User: The target is putative sporulation protein YqfC from Eubacteriales.

Target sequence: MNVPGDVLYGDVLVRLSGNREAIIENYKGILLYTPEEIAVACKKFTLRFCGEHMHIQYFSGSDMKVIGTIETITYVSNGDLCF

Starting antibody Fv, numbered sequentially along each chain: VH: QVQLVQSGAEVKETGESLNISCKVSGNDSPIYFISWVRQMPGNGLEWMGRIDMDNGGTNYRPSFQGHVTISADKSTSTAYLQWRSLKASDTAMYYCARDALAIFGGKIYSTSPYIWGQGTMVTVSS VL: EIVMTQSPLTLPVTPGAPASISCRSSQSLLNDYGNNALDWYLQKPGQSPQLLIYLASYRLSGVPDRFSGSGSGTDFTLKISRVEAEDVGVYYCMQSLELNDFGQGTRLEIK

Co-folded model of the target and the binder:
């Protein structure tokens, strides 16, 4: 499962396995990481994962895996709400 | 659910030593940091320093360096704030807080304190 | 250490009215990654502080959408679009660029 509209340009890619795992590729950094909120800085925007008992199982300079209960994923350009 | 529970209120005299504690329960992360924050009576918040609960590494606000010691016991998930010799000006409410994390350049940093303990009131009479 | 200056220090507000709190830093809070390292906290009467806003404008999960943060560099603002009784307390900004420094606080009161 890919982030809509992003292909082959170094844009962020997200692969979801149900609501329990996300593999994120081509991220720039993690702005805030708590079990309830993971804010992933990307090239054009921020992806905010909100949920419960989330943690980063592994990460590299550009790839990471989030596990837990993922409830919402939102695109944020200016620090908007997490729903 | 992560909770931070601090030790009880203390009434001390100048020159005495003191060790107050902050126990983290319900932790679901192998890496986390605990900050200590002072609030003197009638005053605002002052960040004192933090500790990496995994490796014991500390960072202190320069004004607190050498005046307090921040330590941890990883096996009991407990952070400590310690004085060797209390001063009357140490009278304050002391909070511990769990920091959020940030990741840049493959490194983990602590950032914003987001879960706070209930506070420990320390009163030092001269 | 970075000096954080808030204004006003006391802010009486009529219920339902907007509120605006200013925070100014002695140096730019823009970090190497393009983010302003500025948080906002609320300490309600008799309670521990709680994080509201991180990186100047990111609202923490669970914080009501009537709270918003803005600003960059050295000048930052917290706005409450419609103040409610539960918003009473002391608001602090805190820089997180180099260690941490709190502002002196703004006491929000209901008139």
């Amino acid at each position: 499962m890919n982030v809509p509209g992003d292909v082959l340009y170094g844009d962020v890619l997200v692969r979801l396995s149900g609501n329990r795992e996300a593999i994120i590729e081509n991220y720039k950094g993690i702005l805030l990481y708590t079990p309830e909120e993971i804010a992933v800085a990307c090239k054009k925007f921020t992806l905010r994962f909100c949920g419960e008992h989330m943690h980063i199982q592994y990460f590299s300079g550009s790839d990471m895996k989030v596990i837990g209960t993922i409830e919402t994923i939102t695109y944020v350009s200016n620090g908007d709400l997490c729903f | 659910q992560v909770q931070l529970v601090q030790s009880g209120a203390e009434v001390k005299e100048t020159g005495e030593s003191l060790n107050i504690s902050c126990k983290v329960s319900g932790n679901d992360s192998p890496i986390y940091f605990i900050s200590w924050v002072r609030q003197m009576p009638g005053n605002g918040l002052e960040w004192m320093g933090r500790i990496d609960m995994d490796n014991g590494g500390t960072n202190y606000r320069p004004s607190f360096q050498g005046h307090v010691t921040i330590s941890a016991d990883k096996s009991t998930s407990t952070a400590y704030l310690q004085w060797r010799s209390l001063k009357a000006s140490d009278t304050a409410m002391y909070y511990c807080a769990r920091d959020a994390l940030a990741i840049f350049g493959g490194k983990i940093y602590s950032t914003s304190p987001y879960i706070w303990g209930q506070g420990t009131m320390v009163t030092v009479s001269s | 250490e970075i000096v954080m200056t808030q204004s006003p220090l006391t802010l009486p507000v009529t219920p339902g009215a907007p509120a605006s709190i200013s925070c100014r830093s002695s140096q730019s809070l823009l970090n190497d990654y393009g983010n302003n390292a500025l948080d906002w906290y609320l300490q309600k009467p008799g309670q521990s502080p709680q994080l509201l806003i991180y990186l100047a404008s990111y609202r923490l999960s669970g914080v009501p959408d009537r709270f918003s943060g803005s600003g960059s560099g050295t000048d930052f603002t917290l706005k409450i679009s419609r103040v409610e009784a539960e918003d009473v307390g002391v608001y602090y900004c805190m820089q997180s660029l180099e260690l941490n420094d709190f502002g002196q606080g703004t006491r929000l009161e209901i008139k």

All structures and outcomes here are predictions, not measurements, and real binding may differ.

What happens with heavy Ile34→Val and light Tyr58→Arg?

Model: Heavy Ile34 has no stable target contact, while light Tyr58 rests against target Leu31, Thr46 and Gly79 and hydrogen-bonds to Thr46. By the model, the variant is more likely to bind, so it becomes the baseline for comparison. Of those contacts, light Arg58 keeps only Leu31, and heavy Ile115 replaces heavy Asp28 against target Pro35. The contacts don't explain the gain, and neither substitution can be credited alone.

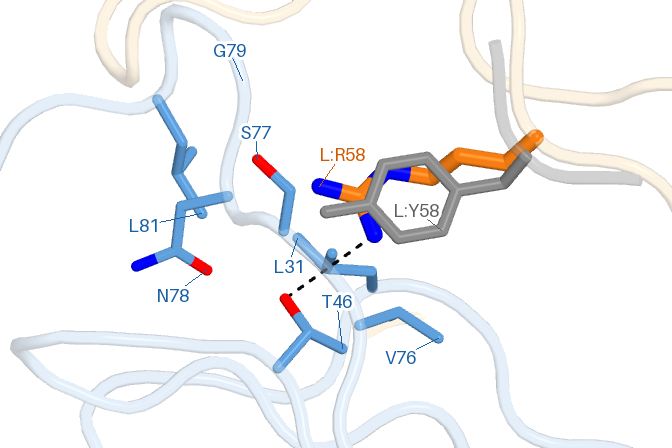
Light Tyr58→Arg is shown near target Leu31, Thr46 and Gly79, with the old side chain gray, the new one orange and target residues blue. These views use one predicted model apiece and draw its polar contacts as dashes; a bond that most other predictions lack is treated as absent in the text.

User: What about heavy Leu101→Ile?

Model: This CDR-H3 leucine lies against target Tyr33, and their backbones hydrogen-bond. The model makes binding far less likely. Both interactions survive, but heavy Ile115 leaves target Pro35. Branching nearer the backbone may shift the loop.

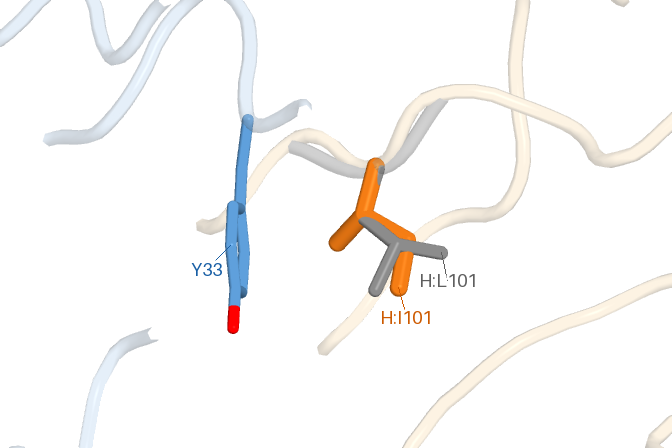
Heavy Leu101→Ile is shown with target Tyr33.

User: And heavy Leu101→Gly?

Model: Removing the side chain that meets target Tyr33 leaves the design far less likely to bind, by the model. The backbone bond stays and heavy Ser29 gains a hydrogen bond to target Tyr33, but heavy Phe104 and Ile108 lose target Ile30 and Phe59, respectively. Leucine's shape probably both fits the tyrosine and steadies the loop.

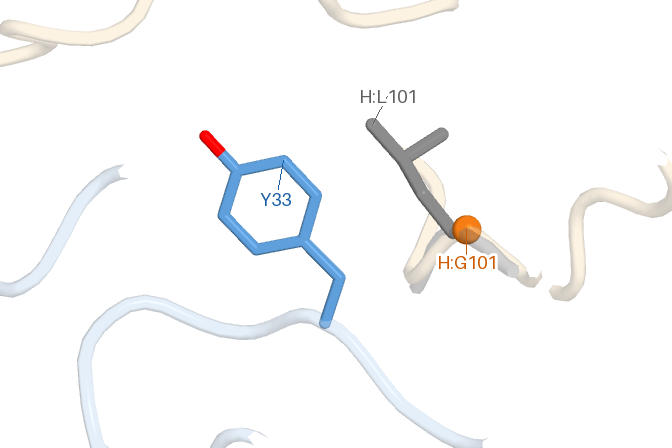
Heavy Leu101→Gly appears beside target Tyr33.

User: What does heavy Tyr114→His do?

Model: In CDR-H3, this tyrosine contacts target Thr34 and hydrogen-bonds to target Glu36. Predicted binding is about as likely, so the baseline stays. Histidine preserves both interactions, suggesting another polar ring can serve.

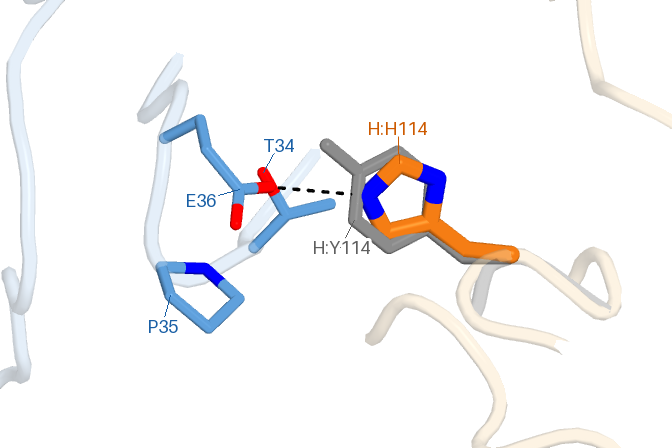
Heavy Tyr114→His is shown with target Thr34, Pro35 and Glu36.

User: How about light Leu60→Ser with light Ser61→Gly?

Model: In CDR-L2, Leu60 grazes target Leu32 and Glu37, and Ser61's backbone hydrogen-bonds to that glutamate. The model finds this variant far less likely to bind. That bond persists, but CDR-H3 loses contacts with target Ile30, Pro35 and Glu36. Smaller residues may weaken the light chain's support for that loop.

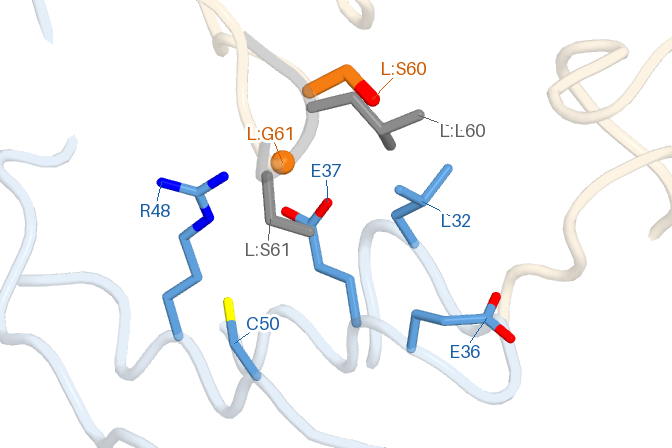
Light Leu60→Ser and Ser61→Gly appear near target Leu32, Glu37 and Arg48.

User: What follows from heavy Lys107→Glu?

Model: This CDR-H3 lysine only brushes target Phe59. Binding becomes more likely in the model, and the substitution joins the baseline. Glutamate is equally peripheral. Heavy Ser29 gains a hydrogen bond to target Tyr33, while contacts with target Ile30 and Phe59 thin out. Similar shifts accompany heavy Leu101→Gly, so they don't explain the gain.

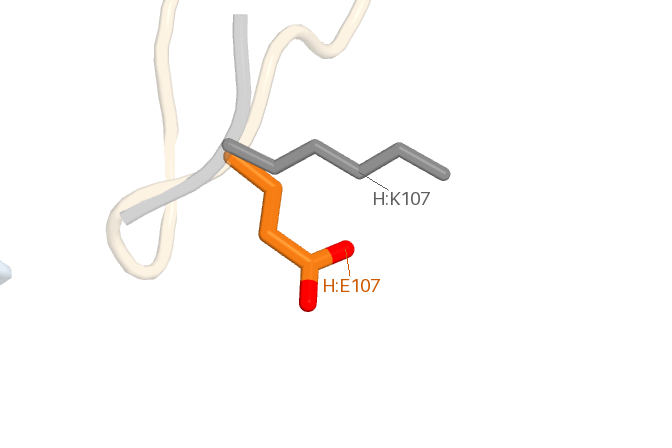
Heavy Lys107→Glu is shown alone.

User: And heavy Ser29→Thr with heavy Ala102→Leu?

Model: Ser29 in CDR-H1 hydrogen-bonds to target Tyr33, and Ala102 in CDR-H3 skims target Ile30 and Leu31. This step makes binding far less likely, by the model. Threonine loses the bond, leucine presses on target Leu31, heavy Phe104 reaches target Lys28, and light Tyr33 leaves target Phe83. The lost bond or the added bulk could be responsible.

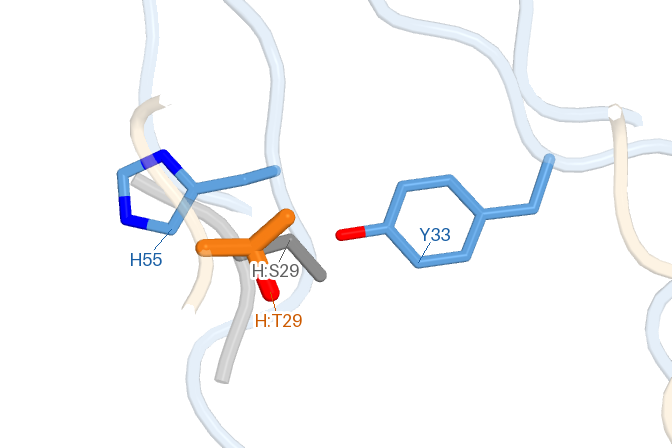
Heavy Ser29→Thr is shown with target Tyr33 and His55.

User: What about heavy Ala100→Ile with heavy Tyr114→Trp?

Model: Heavy Ala100 lightly touches target Leu32, Tyr33 and Thr34, while heavy Tyr114 meets target Thr34, Pro35 and Glu36. By the model, the result is far less likely to bind. The antibody cannot be placed reliably, so new contacts are unknown. Two larger side chains may overcrowd this patch.

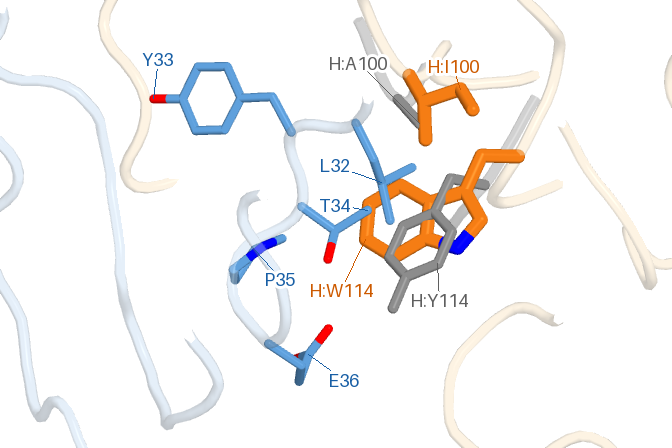
Heavy Ala100→Ile and Tyr114→Trp appear with target Leu32 through Glu36.

User: Does heavy Asp52→Asn matter?

Model: This CDR-H2 aspartate has no consistent target contact. The modelled likelihood of binding is about the same, and the baseline holds. Asparagine makes none either, probably explaining the indifference to charge.

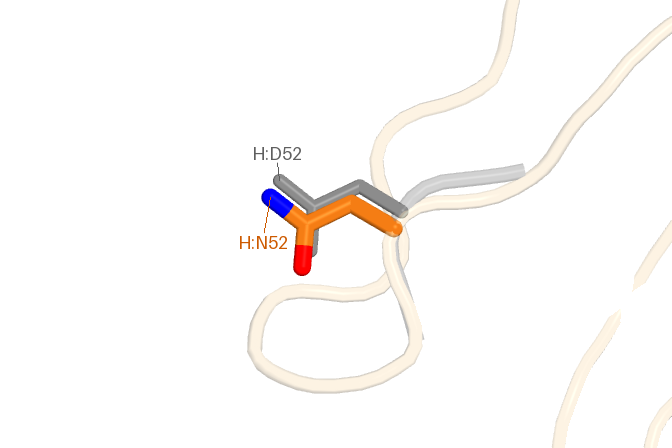
Heavy Asp52→Asn is shown alone.

User: How do heavy Pro30→Phe and light Asn31→Asp fare?

Model: Pro30 in CDR-H1 grazes target His55, Ile56 and Gln57, while Asn31 in CDR-L1 makes no lasting contact. The variant is more likely to bind, by the model, and both substitutions enter the baseline. Phenylalanine settles against target Ile56, Gln57 and Phe59, while light Asp31 stays unengaged. Heavy Gln1 gains a hydrogen bond to target His53, and light Asn35 leaves target Leu81. The ring plausibly helps by covering a partly hydrophobic patch, though this step doesn't isolate it.

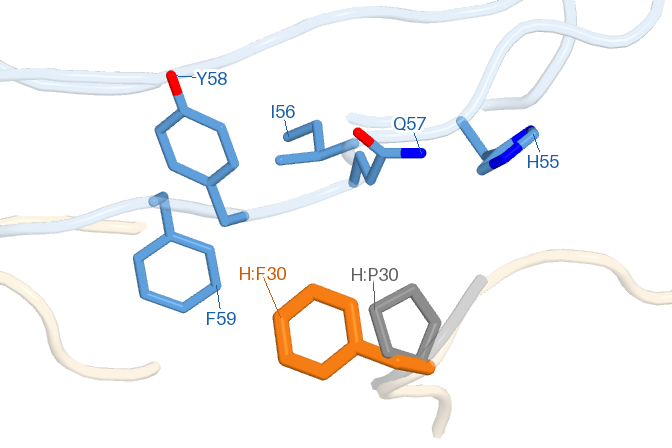
Heavy Pro30→Phe appears with target His55 through Phe59.

User: What about heavy Tyr114→Gln?

Model: The tyrosine still touches target Thr34 and bonds to target Glu36. With glutamine, the model rates binding less likely. The Thr34 contact remains but the hydrogen bond goes, suggesting a rigid ring positions its donor better than a flexible chain.

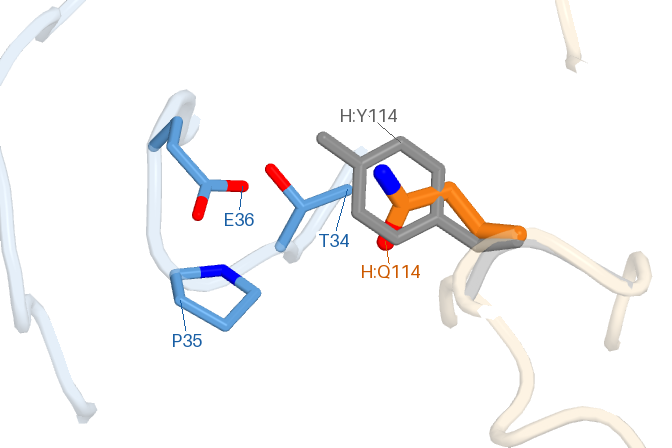
Heavy Tyr114→Gln is shown with target Thr34, Pro35 and Glu36.

User: And heavy Leu101→His with heavy Phe104→His?

Model: The leucine pairs with target Tyr33, and the phenylalanine lies against target Gly29, Leu31 and Phe83. Binding is predicted to be far less likely. Heavy His101 keeps leucine's contacts, but heavy His104 trades its packing for a hydrogen bond to target Lys28's backbone. Among other shifts, the light chain loses bonds to target Cys82 and Glu37. Polar rings probably suit these hydrophobic sites poorly, though their separate effects are unknown.

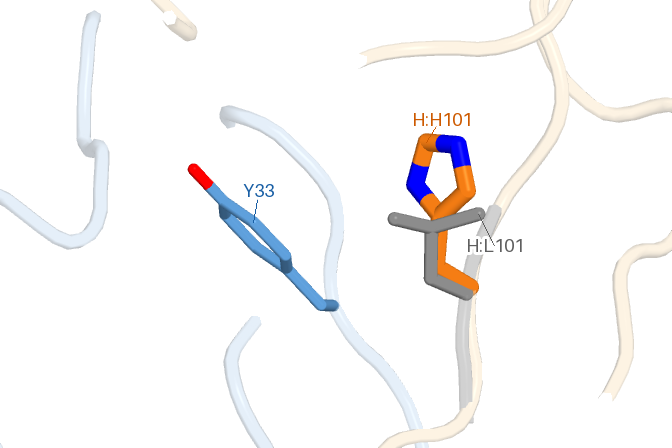
Heavy Leu101→His appears beside target Tyr33.

User: What does the reversal, heavy Glu107→Lys, do?

Model: The glutamate just reaches target Phe59. By the model, the reverted design is about as likely to bind, so glutamate stays. Lysine makes the same faint contact, suggesting the earlier gain depends on context or is uncertain.

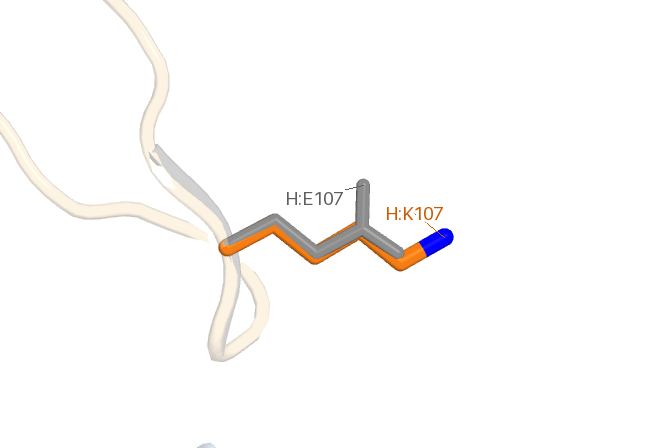
Heavy Glu107→Lys is shown alone.

User: How about heavy Tyr114→Pro?

Model: This replaces the ring that engages target Thr34 and Glu36. The design is far less likely to bind in the model, which finds no dependable placement. Proline lacks a hydrogen-bond donor and may distort the loop's backbone.

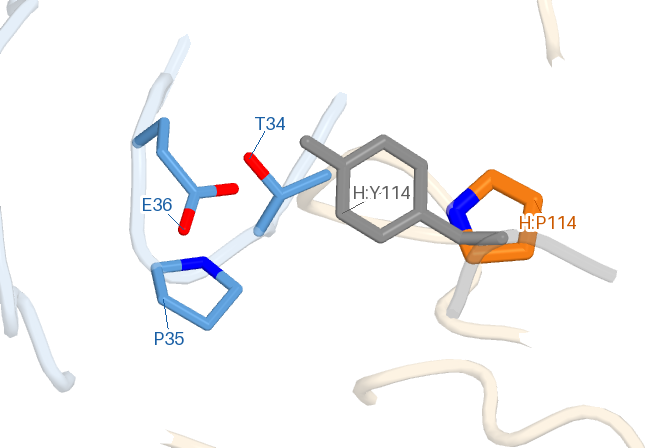
Heavy Tyr114→Pro is overlaid on the baseline pose beside target Thr34, Pro35 and Glu36.

User: And heavy Phe30→Thr with light Arg58→His?

Model: The phenylalanine covers target Ile56, Gln57 and Phe59, while the arginine contacts target Leu31 and hydrogen-bonds to target Asn78's backbone. Together the substitutions make predicted binding far less likely. Threonine disengages, histidine only brushes Leu31, and light Tyr33 loses its backbone bond to target Cys82. Both replacements may be too short.

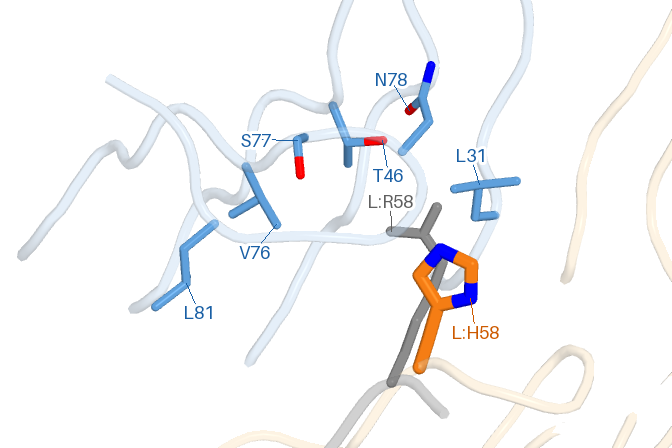
Light Arg58→His appears near target Leu31, Thr46 and Asn78.

User: What about heavy Asp28→His with light Arg59→Thr?

Model: Asp28 in CDR-H1 rests on target His55, and Arg59 in CDR-L2 skims target Glu37 and Arg48. The model sees binding as similarly likely, leaving the baseline unchanged. Histidine keeps the contact, threonine's backbone bonds to target Arg48, and heavy Gln1 loses target His53. These small changes may cancel.

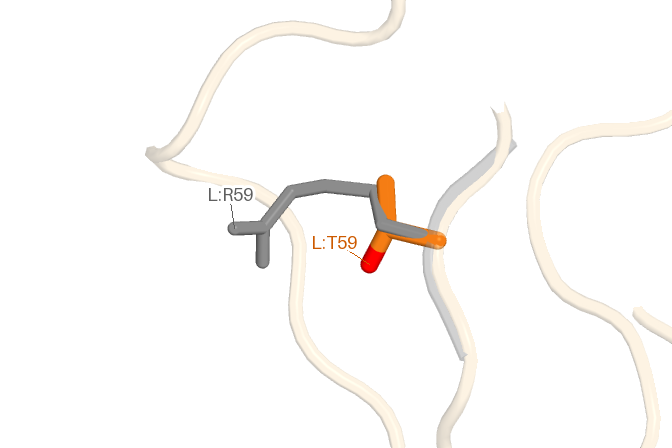
Light Arg59→Thr is shown alone.

User: And heavy Gly106→Thr?

Model: This CDR-H3 glycine lightly touches target Phe59, Ser60 and Gly61. Binding is about as likely by the model, so glycine stays. Threonine sits just as loosely, suggesting spare room, although light Tyr54 loses its hydrogen bond to target Glu37.

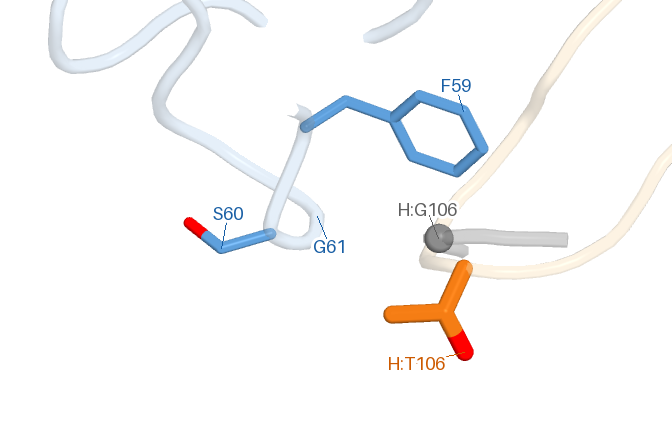
Heavy Gly106→Thr is shown with target Phe59, Ser60 and Gly61.

User: Which design comes out best, and what does this target want?

Model: The best carries heavy Pro30→Phe, Ile34→Val and Lys107→Glu, plus light Asn31→Asp and Tyr58→Arg. By the model, it is far more likely to bind than the start.

Its sequence: VH: QVQLVQSGAEVKETGESLNISCKVSGNDSFIYFVSWVRQMPGNGLEWMGRIDMDNGGTNYRPSFQGHVTISADKSTSTAYLQWRSLKASDTAMYYCARDALAIFGGEIYSTSPYIWGQGTMVTVSS VL: EIVMTQSPLTLPVTPGAPASISCRSSQSLLDDYGNNALDWYLQKPGQSPQLLIYLASRRLSGVPDRFSGSGSGTDFTLKISRVEAEDVGVYYCMQSLELNDFGQGTRLEIK

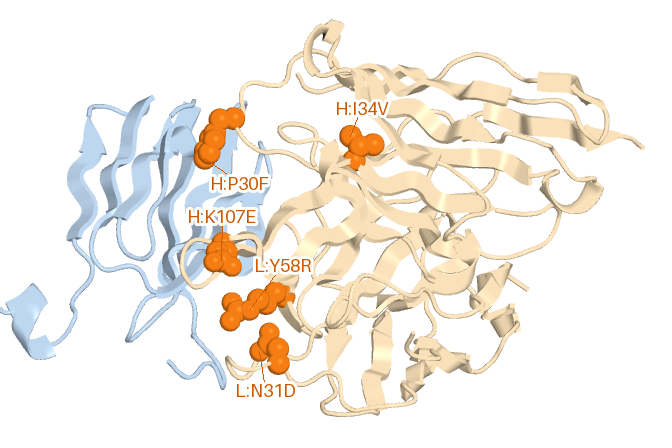
The whole complex shows the target in pale blue, the binder in pale orange and the substituted side chains as orange spheres.

The predictions favor a CDR-H3 that pairs backbones with the target's strand and adds hydrophobic packing: heavy Leu101 with target Tyr33, and heavy Ile103 with target Ile30. Heavy Phe104, light Tyr54 and light Leu55 gather around target Leu31, while light Tyr33 holds target Cys82 and Phe83. At heavy 114, they favor tyrosine or histidine, rings that hydrogen-bond to target Glu36.

Paired substitutions suggest, less directly, an aromatic at heavy 30 for target Ile56 and Phe59, arginine at light 58, serine at heavy 29, small residues at heavy 100 and 102, and keeping light Leu60 and Ser61. Heavy 52 and 106 tolerate the changes tried, and heavy 107 shows no consistent charge preference. The predictions disfavor reshaping or removing heavy Leu101's side chain, making it and heavy Phe104 polar together, and placing glutamine or especially proline at heavy 114.